Biochemist: The target is a yippee-like protein from tortoises (Testudinidae), possibly just one domain, with this sequence: MVRLSKPKTFQAYLDNCHRRYSCVHCRAHLANHDDLISKSFQGSQGRAYLFNSVVNVGCGPAEERVLLTGLHAVSDIHCESCKTTLGWKYEQAFESSQKYKEGKYIIELSHMIKDNGWD

The binder is a nanobody, numbered sequentially rather than by an antibody scheme, and it starts as: QVQLVESGGGLVQPGGSLRLSCVDSRSIISINITNWYRQAPGKERELVAALTPNGKPYYADSVKGRFTISRDNAKNTVYLQMRDLKPEDTAVYYCNLQKPWSPRPGPWGQGTQVTVSS

How does it sit?

Structural biologist: All structures and binding changes here are computed, and none is confirmed by measurement. The nanobody lies along a target strand running from Glu63 to Leu67. Its Ile33 in CDR1 and Ala50 and Tyr58 in CDR2 gather around target Val66, while framework Tyr37 hydrogen-bonds to target Arg65. CDR3 supplies much of the rest: Pro100 meets target Leu68, Pro103 nestles among target Arg65, Leu67, Val74 and Trp88, and Arg104 forms salt bridges with target Asp76 and Glu108.

Biochemist: What happens with Trp101 to Tyr and Pro105 to Leu, both in CDR3?

Structural biologist: The design ranks better and becomes the current lead. Tyr101 keeps the tryptophan's contact with target Gln42 and adds Leu68, while Leu105 rests against target Arg65 as the proline did. Binder Pro53 loses target Leu68, and Arg104 loses target Trp88. The tyrosine may fit its site more neatly, but the credit can't be divided between the substitutions.

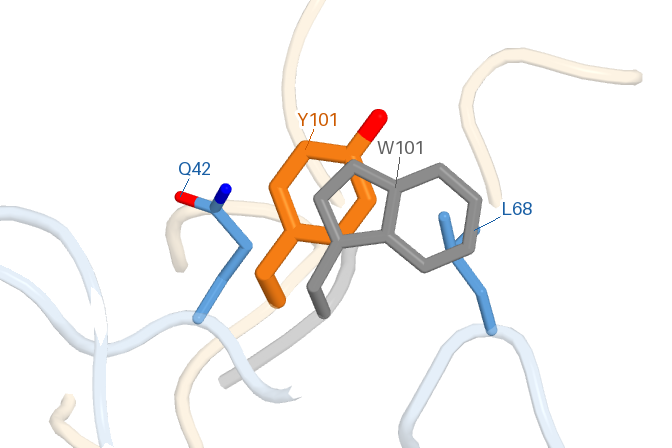
Trp101 to Tyr beside target Gln42 and Leu68, with the old side chain gray, the new one orange and target residues blue. The close-ups each come from a single predicted structure, whose polar contacts are dashed; the text counts only contacts that most of the models share.

Biochemist: And Tyr101 to His?

Structural biologist: The predicted effect is neutral, so tyrosine stays. Histidine touches the same target residues, Gln42 and Leu68. Both side chains are flat rings with polar atoms, which may suit a spot between an amide and a hydrocarbon side chain.

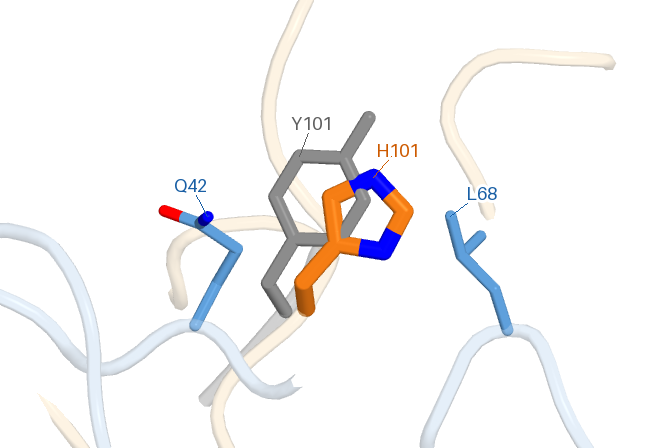
Tyr101 to His, with target Gln42 and Leu68.

Biochemist: What about Tyr58 to Arg in CDR2?

Structural biologist: That is expected to reduce affinity. Arginine keeps the contact with target Val66 and reaches Leu71, but binder Tyr37 loses its hydrogen bond to target Arg65. A flexible, charged chain is probably a poorer cover for these hydrophobic residues than a ring.

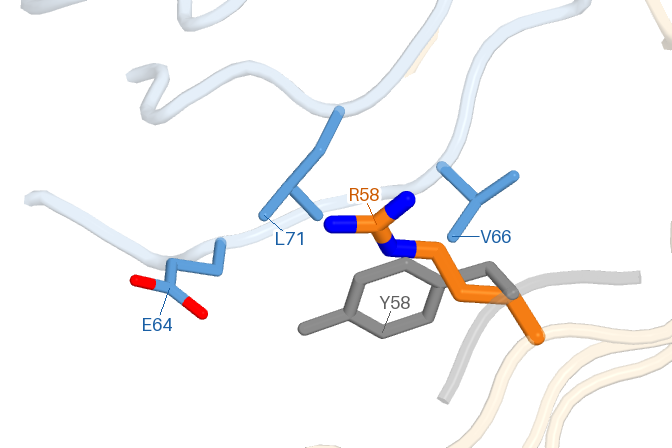
Tyr58 to Arg, near target Glu64, Val66 and Leu71.

Biochemist: How does Tyr101 to Phe fare?

Structural biologist: It ranks worse. Phenylalanine holds on to target Gln42 but loses Leu68, and the bond from binder Tyr37 to target Arg65 disappears. Only a hydroxyl has been removed. Since histidine is tolerated, I infer that a polar group helps seat this ring, though no specific hydrogen bond shows why.

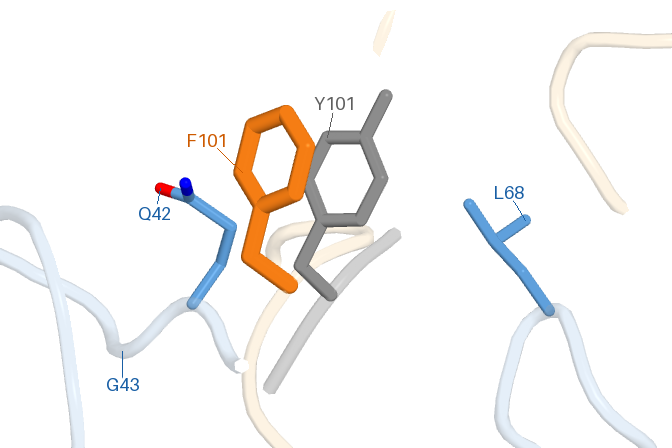
Tyr101 to Phe, with target Gln42, Gly43 and Leu68.

Biochemist: And Tyr58 to Met?

Structural biologist: A predicted loss. Methionine touches target Leu71 as well as Val66, so the contacts alone don't explain it. Because it is uncharged, charge can't be the whole problem at this position. Both methionine and arginine may lack the broad, rigid face that tyrosine offers.

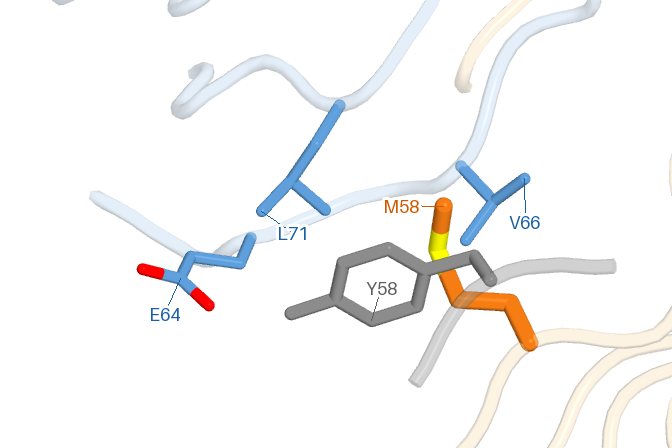
Tyr58 to Met, alongside target Glu64, Val66 and Leu71.

Biochemist: What does Pro103 to Leu do in CDR3?

Structural biologist: The predicted effect is negative. The backbone hydrogen bond to target Arg65 survives, as do contacts with Arg65, Val74 and Trp88, but Leu67 is lost. Elsewhere, binder Pro53 regains target Leu68, and Tyr37 loses its bond to Arg65. Leucine suits the hydrophobic surroundings chemically, so its bulk is the likelier trouble.

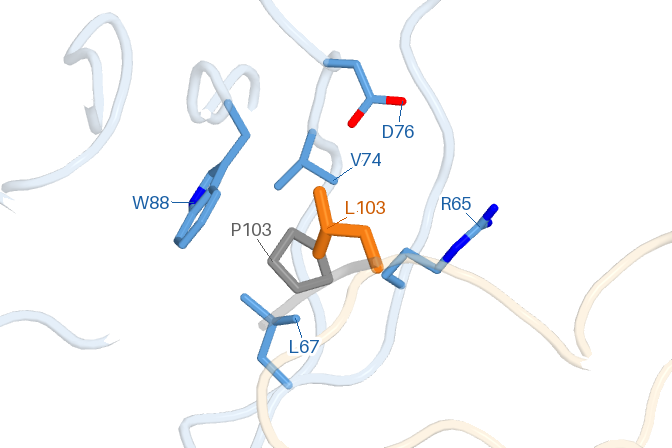
Pro103 to Leu, among target Arg65, Leu67, Val74, Asp76 and Trp88.

Biochemist: And Pro100 to His, in the same loop?

Structural biologist: It ranks far worse. Proline lies against target Leu68, whereas with histidine the complex can't be placed reliably, leaving no new contacts to interpret. Proline restricts the backbone, so it may be holding CDR3 in shape.

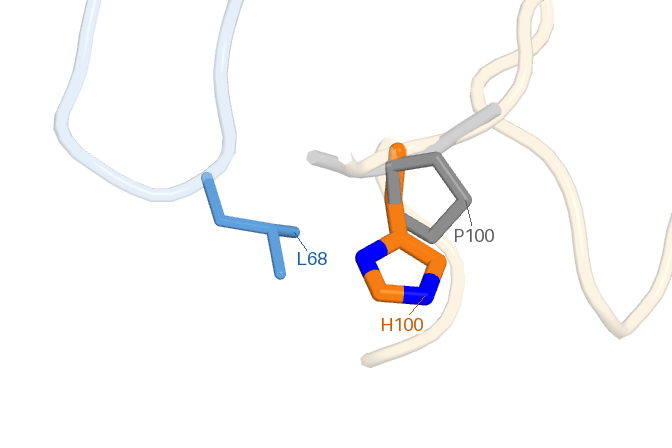
Pro100 to His, next to target Leu68.

Biochemist: What about Pro103 to Ala?

Structural biologist: This is expected to enhance affinity, and Ala103 joins the current lead. It keeps the backbone bond to target Arg65 and touches Leu67, Val74 and Trp88, although it no longer leans on Arg65. Binder Ile33 gains target Leu68, Tyr37 trades its bond to Arg65 for contact with Glu63, and framework Arg45 forms a salt bridge with Glu63. Given the leucine result, a small side chain seems to let the binder settle more comfortably. The Tyr37 bond also vanishes in several poorer designs, so its loss is little guide to the outcome.

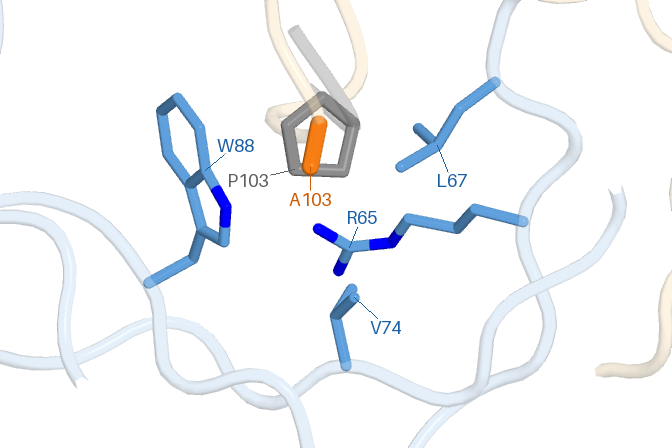
Pro103 to Ala, among target Arg65, Leu67, Val74 and Trp88.

Biochemist: How about its CDR3 neighbor, Ser102 to Leu?

Structural biologist: That design ranks worse. Serine touches target Gly43 and hydrogen-bonds to Ser44. Leucine contacts both and reaches Trp88, but can't make that side-chain bond. Binder Lys99 also loses its bond to the target Ser44 backbone, and Arg104 its salt bridge with Asp76. The longer side chain may crowd this target loop.

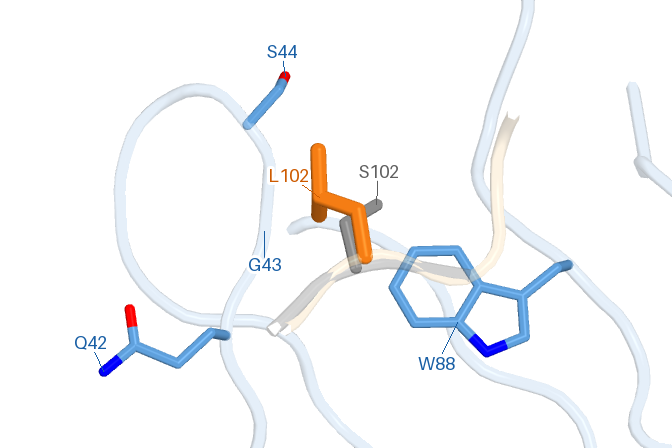
Ser102 to Leu, with target Gln42, Gly43, Ser44 and Trp88.

Biochemist: And Ser102 to Val?

Structural biologist: A predicted gain, so the current lead takes Val102. Valine also gives up the serine's hydrogen bond, and sits against target Gln42, Gly43 and Trp88. Binder Pro100 regains a backbone-to-backbone hydrogen bond with target Leu68 and Tyr101 picks up Thr69, while Ile33 loses Leu68. The Arg104 bridge to Asp76 breaks here too, so that alone can't explain leucine's result. Shorter valine probably adds hydrophobic contact without displacing its neighbors.

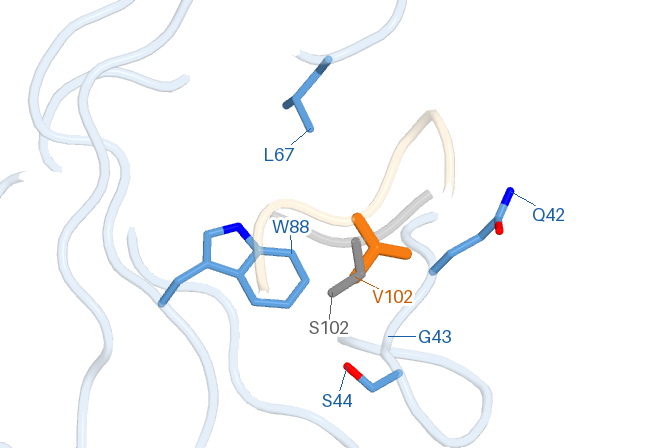
Ser102 to Val, with target Gln42, Gly43, Ser44, Leu67 and Trp88.

Biochemist: What comes of Pro100 to Asn?

Structural biologist: A large predicted loss. Asparagine keeps both the backbone bond and the contact with target Leu68, so the contacts don't account for it. Together with histidine, it suggests that proline's rigidity or nonpolar ring matters.

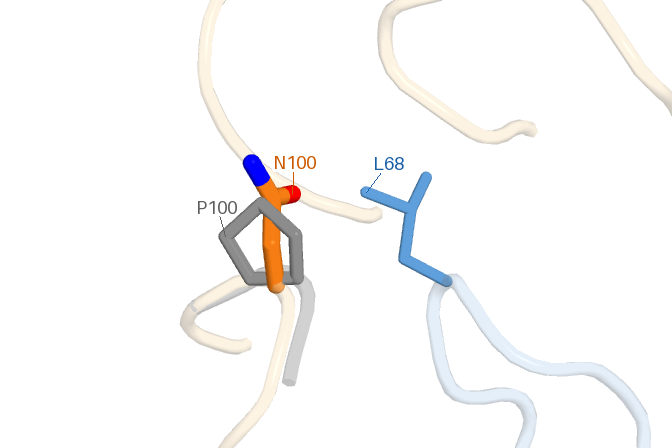
Pro100 to Asn, next to target Leu68.

Biochemist: And Lys99 to Val with Tyr101 to Ser, both in CDR3?

Structural biologist: The pair is expected to reduce affinity sharply. Lysine hydrogen-bonds to the backbone of target Ser44, while valine finds no lasting partner. Ser101 touches target Gln42 in place of Leu68 and Thr69, and binder Pro100 loses its backbone bond to Leu68. Removing either the long hydrogen-bond donor or the ring could be costly, and this design can't separate them.

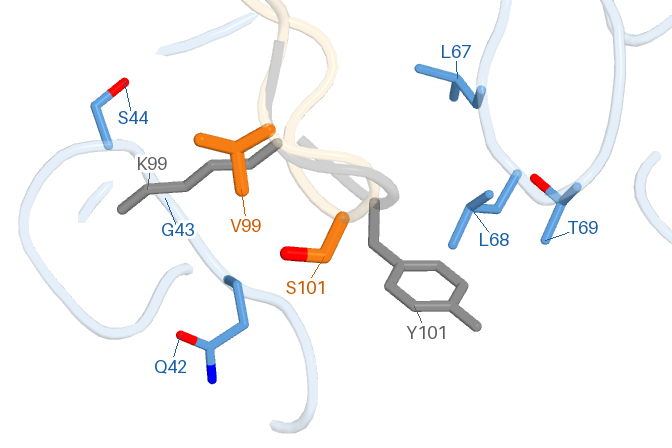
Lys99 to Val and Tyr101 to Ser, with target Gln42, Gly43, Ser44, Leu67, Leu68 and Thr69.

Biochemist: Further along CDR3, what about Arg104 to Leu with Leu105 to His?

Structural biologist: The predicted effect is negative. Arginine lies against target Thr85 and Trp88, and leucine shifts to Gly87 and Trp88. His105 keeps the contact with target Arg65 and adds hydrogen bonds to it and Glu63, yet these don't bring a net benefit. Arginine's positive charge may be useful near acidic Asp76 and Glu108, but either substitution could be responsible.

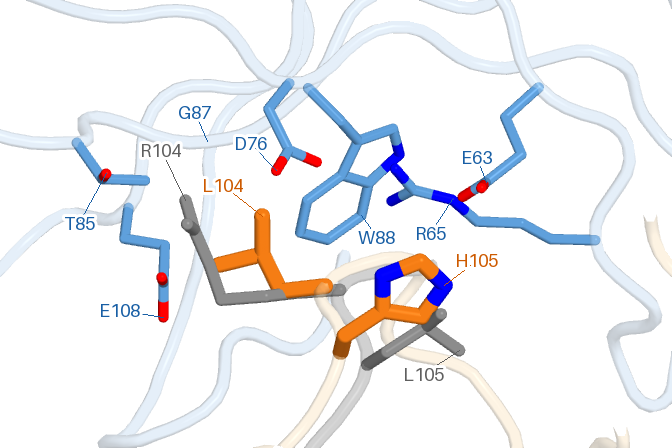
Arg104 to Leu and Leu105 to His, with target Glu63, Arg65, Asp76, Thr85, Gly87, Trp88 and Glu108.

Biochemist: And Gln98 to Ser, near the start of CDR3?

Structural biologist: It ranks better and is carried into the current lead. Glutamine hydrogen-bonds to the backbone of target Val66, whereas serine only grazes that residue. The contacts don't explain the improvement. Perhaps a smaller side chain relieves crowding against the strand.

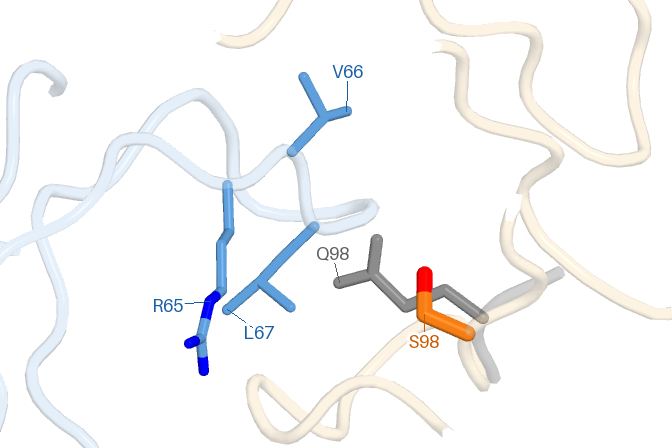
Gln98 to Ser, beside target Arg65, Val66 and Leu67.

Biochemist: What happens with Pro53 to Lys in CDR2, plus Val102 to Tyr?

Structural biologist: The design ranks far worse, and its placement on the target is uncertain. In the current lead, Pro53 just brushes target Leu68, and Val102 fits against Gln42, Gly43 and Trp88. Tyrosine could overfill a site where leucine already seems too long, though the lysine may also disturb CDR2.

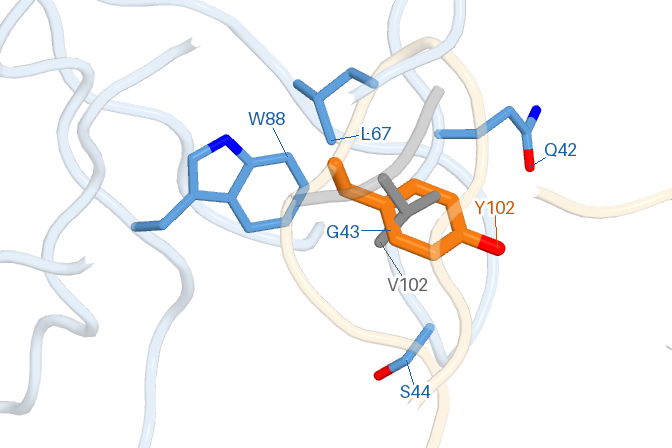
Val102 to Tyr, with target Gln42, Gly43, Ser44, Leu67 and Trp88.

Biochemist: And Ile33 to Arg in CDR1, with Arg104 to Lys?

Structural biologist: The predicted effect is strongly negative, with no trustworthy model of the complex. Ile33 ordinarily covers target Val66 and Leu67, where a charge would plausibly be unwelcome. Arg104 hydrogen-bonds to target Ser44 and rests on Thr85 and Trp88, and lysine keeps its charge but lacks its flat guanidinium group. Neither substitution can be singled out.

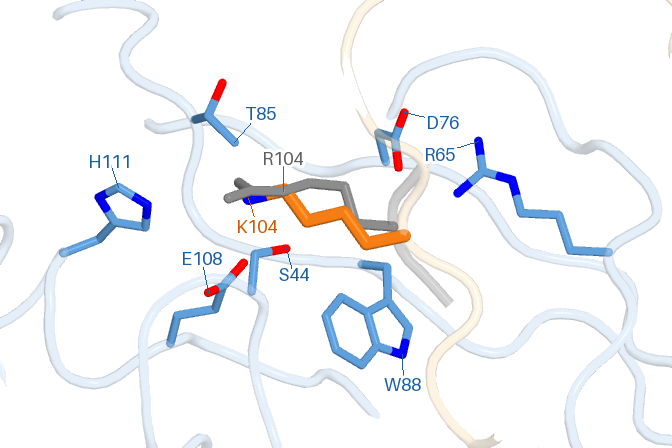
Arg104 to Lys, overlaid on the earlier design's pose, with target Ser44, Arg65, Asp76, Thr85, Trp88, Glu108 and His111.

Biochemist: What about Tyr58 to Asp?

Structural biologist: A large predicted loss, and no dependable binding arrangement emerges. Tyrosine covers target Val66 and Leu71. Aspartate is short and charged, and could lie near the like-charged target Glu64. As with arginine and methionine, losing the aromatic face is a plausible cost.

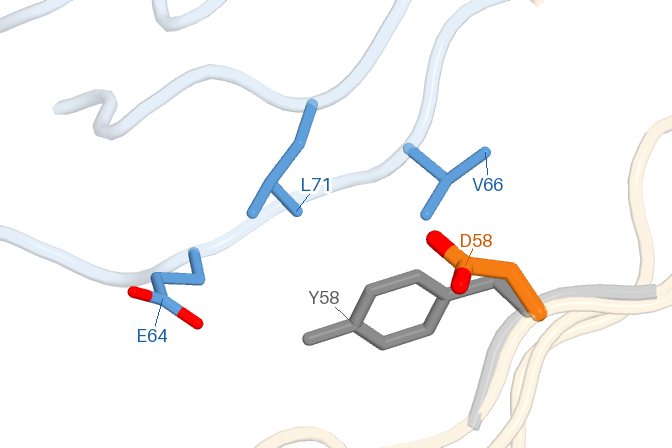
Tyr58 to Asp, overlaid on the earlier design's pose, with target Glu64, Val66 and Leu71.

Biochemist: Which design comes out best overall?

Structural biologist: The one carrying Gln98 to Ser, Trp101 to Tyr, Ser102 to Val, Pro103 to Ala and Pro105 to Leu. It ranks far better than the start, and its interface is predicted with confidence. Its sequence is: QVQLVESGGGLVQPGGSLRLSCVDSRSIISINITNWYRQAPGKERELVAALTPNGKPYYADSVKGRFTISRDNAKNTVYLQMRDLKPEDTAVYYCNLSKPYVARLGPWGQGTQVTVSS

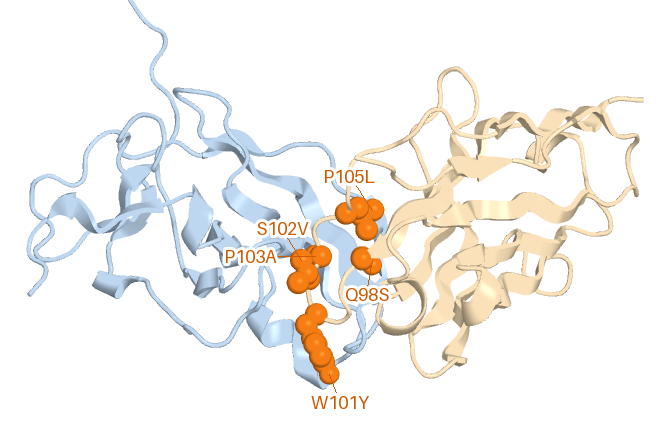
The whole final complex, with the target pale blue, the binder pale orange and side chains that differ from the start as orange spheres.

Biochemist: So what does this target want from a binder?

Structural biologist: The predictions favor close-fitting cover for its hydrophobic patch of Val66, Leu67, Leu68, Leu71, Val74 and Trp88. On the binder, that means an aromatic Tyr58, proline at 100, a ring with a polar group at 101, compact valine at 102 and small alanine at 103. Backbone hydrogen bonds from 100 to target Leu68 and from 103 to target Arg65 hold the loop in place, and serine is preferred to glutamine at 98.

Binder Ile33, Lys99, Arg104 and Leu105 also contribute contacts, although their substitutions come only in pairs, so their individual needs are less certain. Framework Tyr37 and Arg45 engage target Glu63 at the edge.

The predictions disfavor replacing Pro100, putting flexible or charged side chains at 58, stripping the polar group from the ring at 101, and adding leucine-sized bulk at 102 or 103. On this surface, side-chain fit appears to matter more than keeping every hydrogen bond or salt bridge.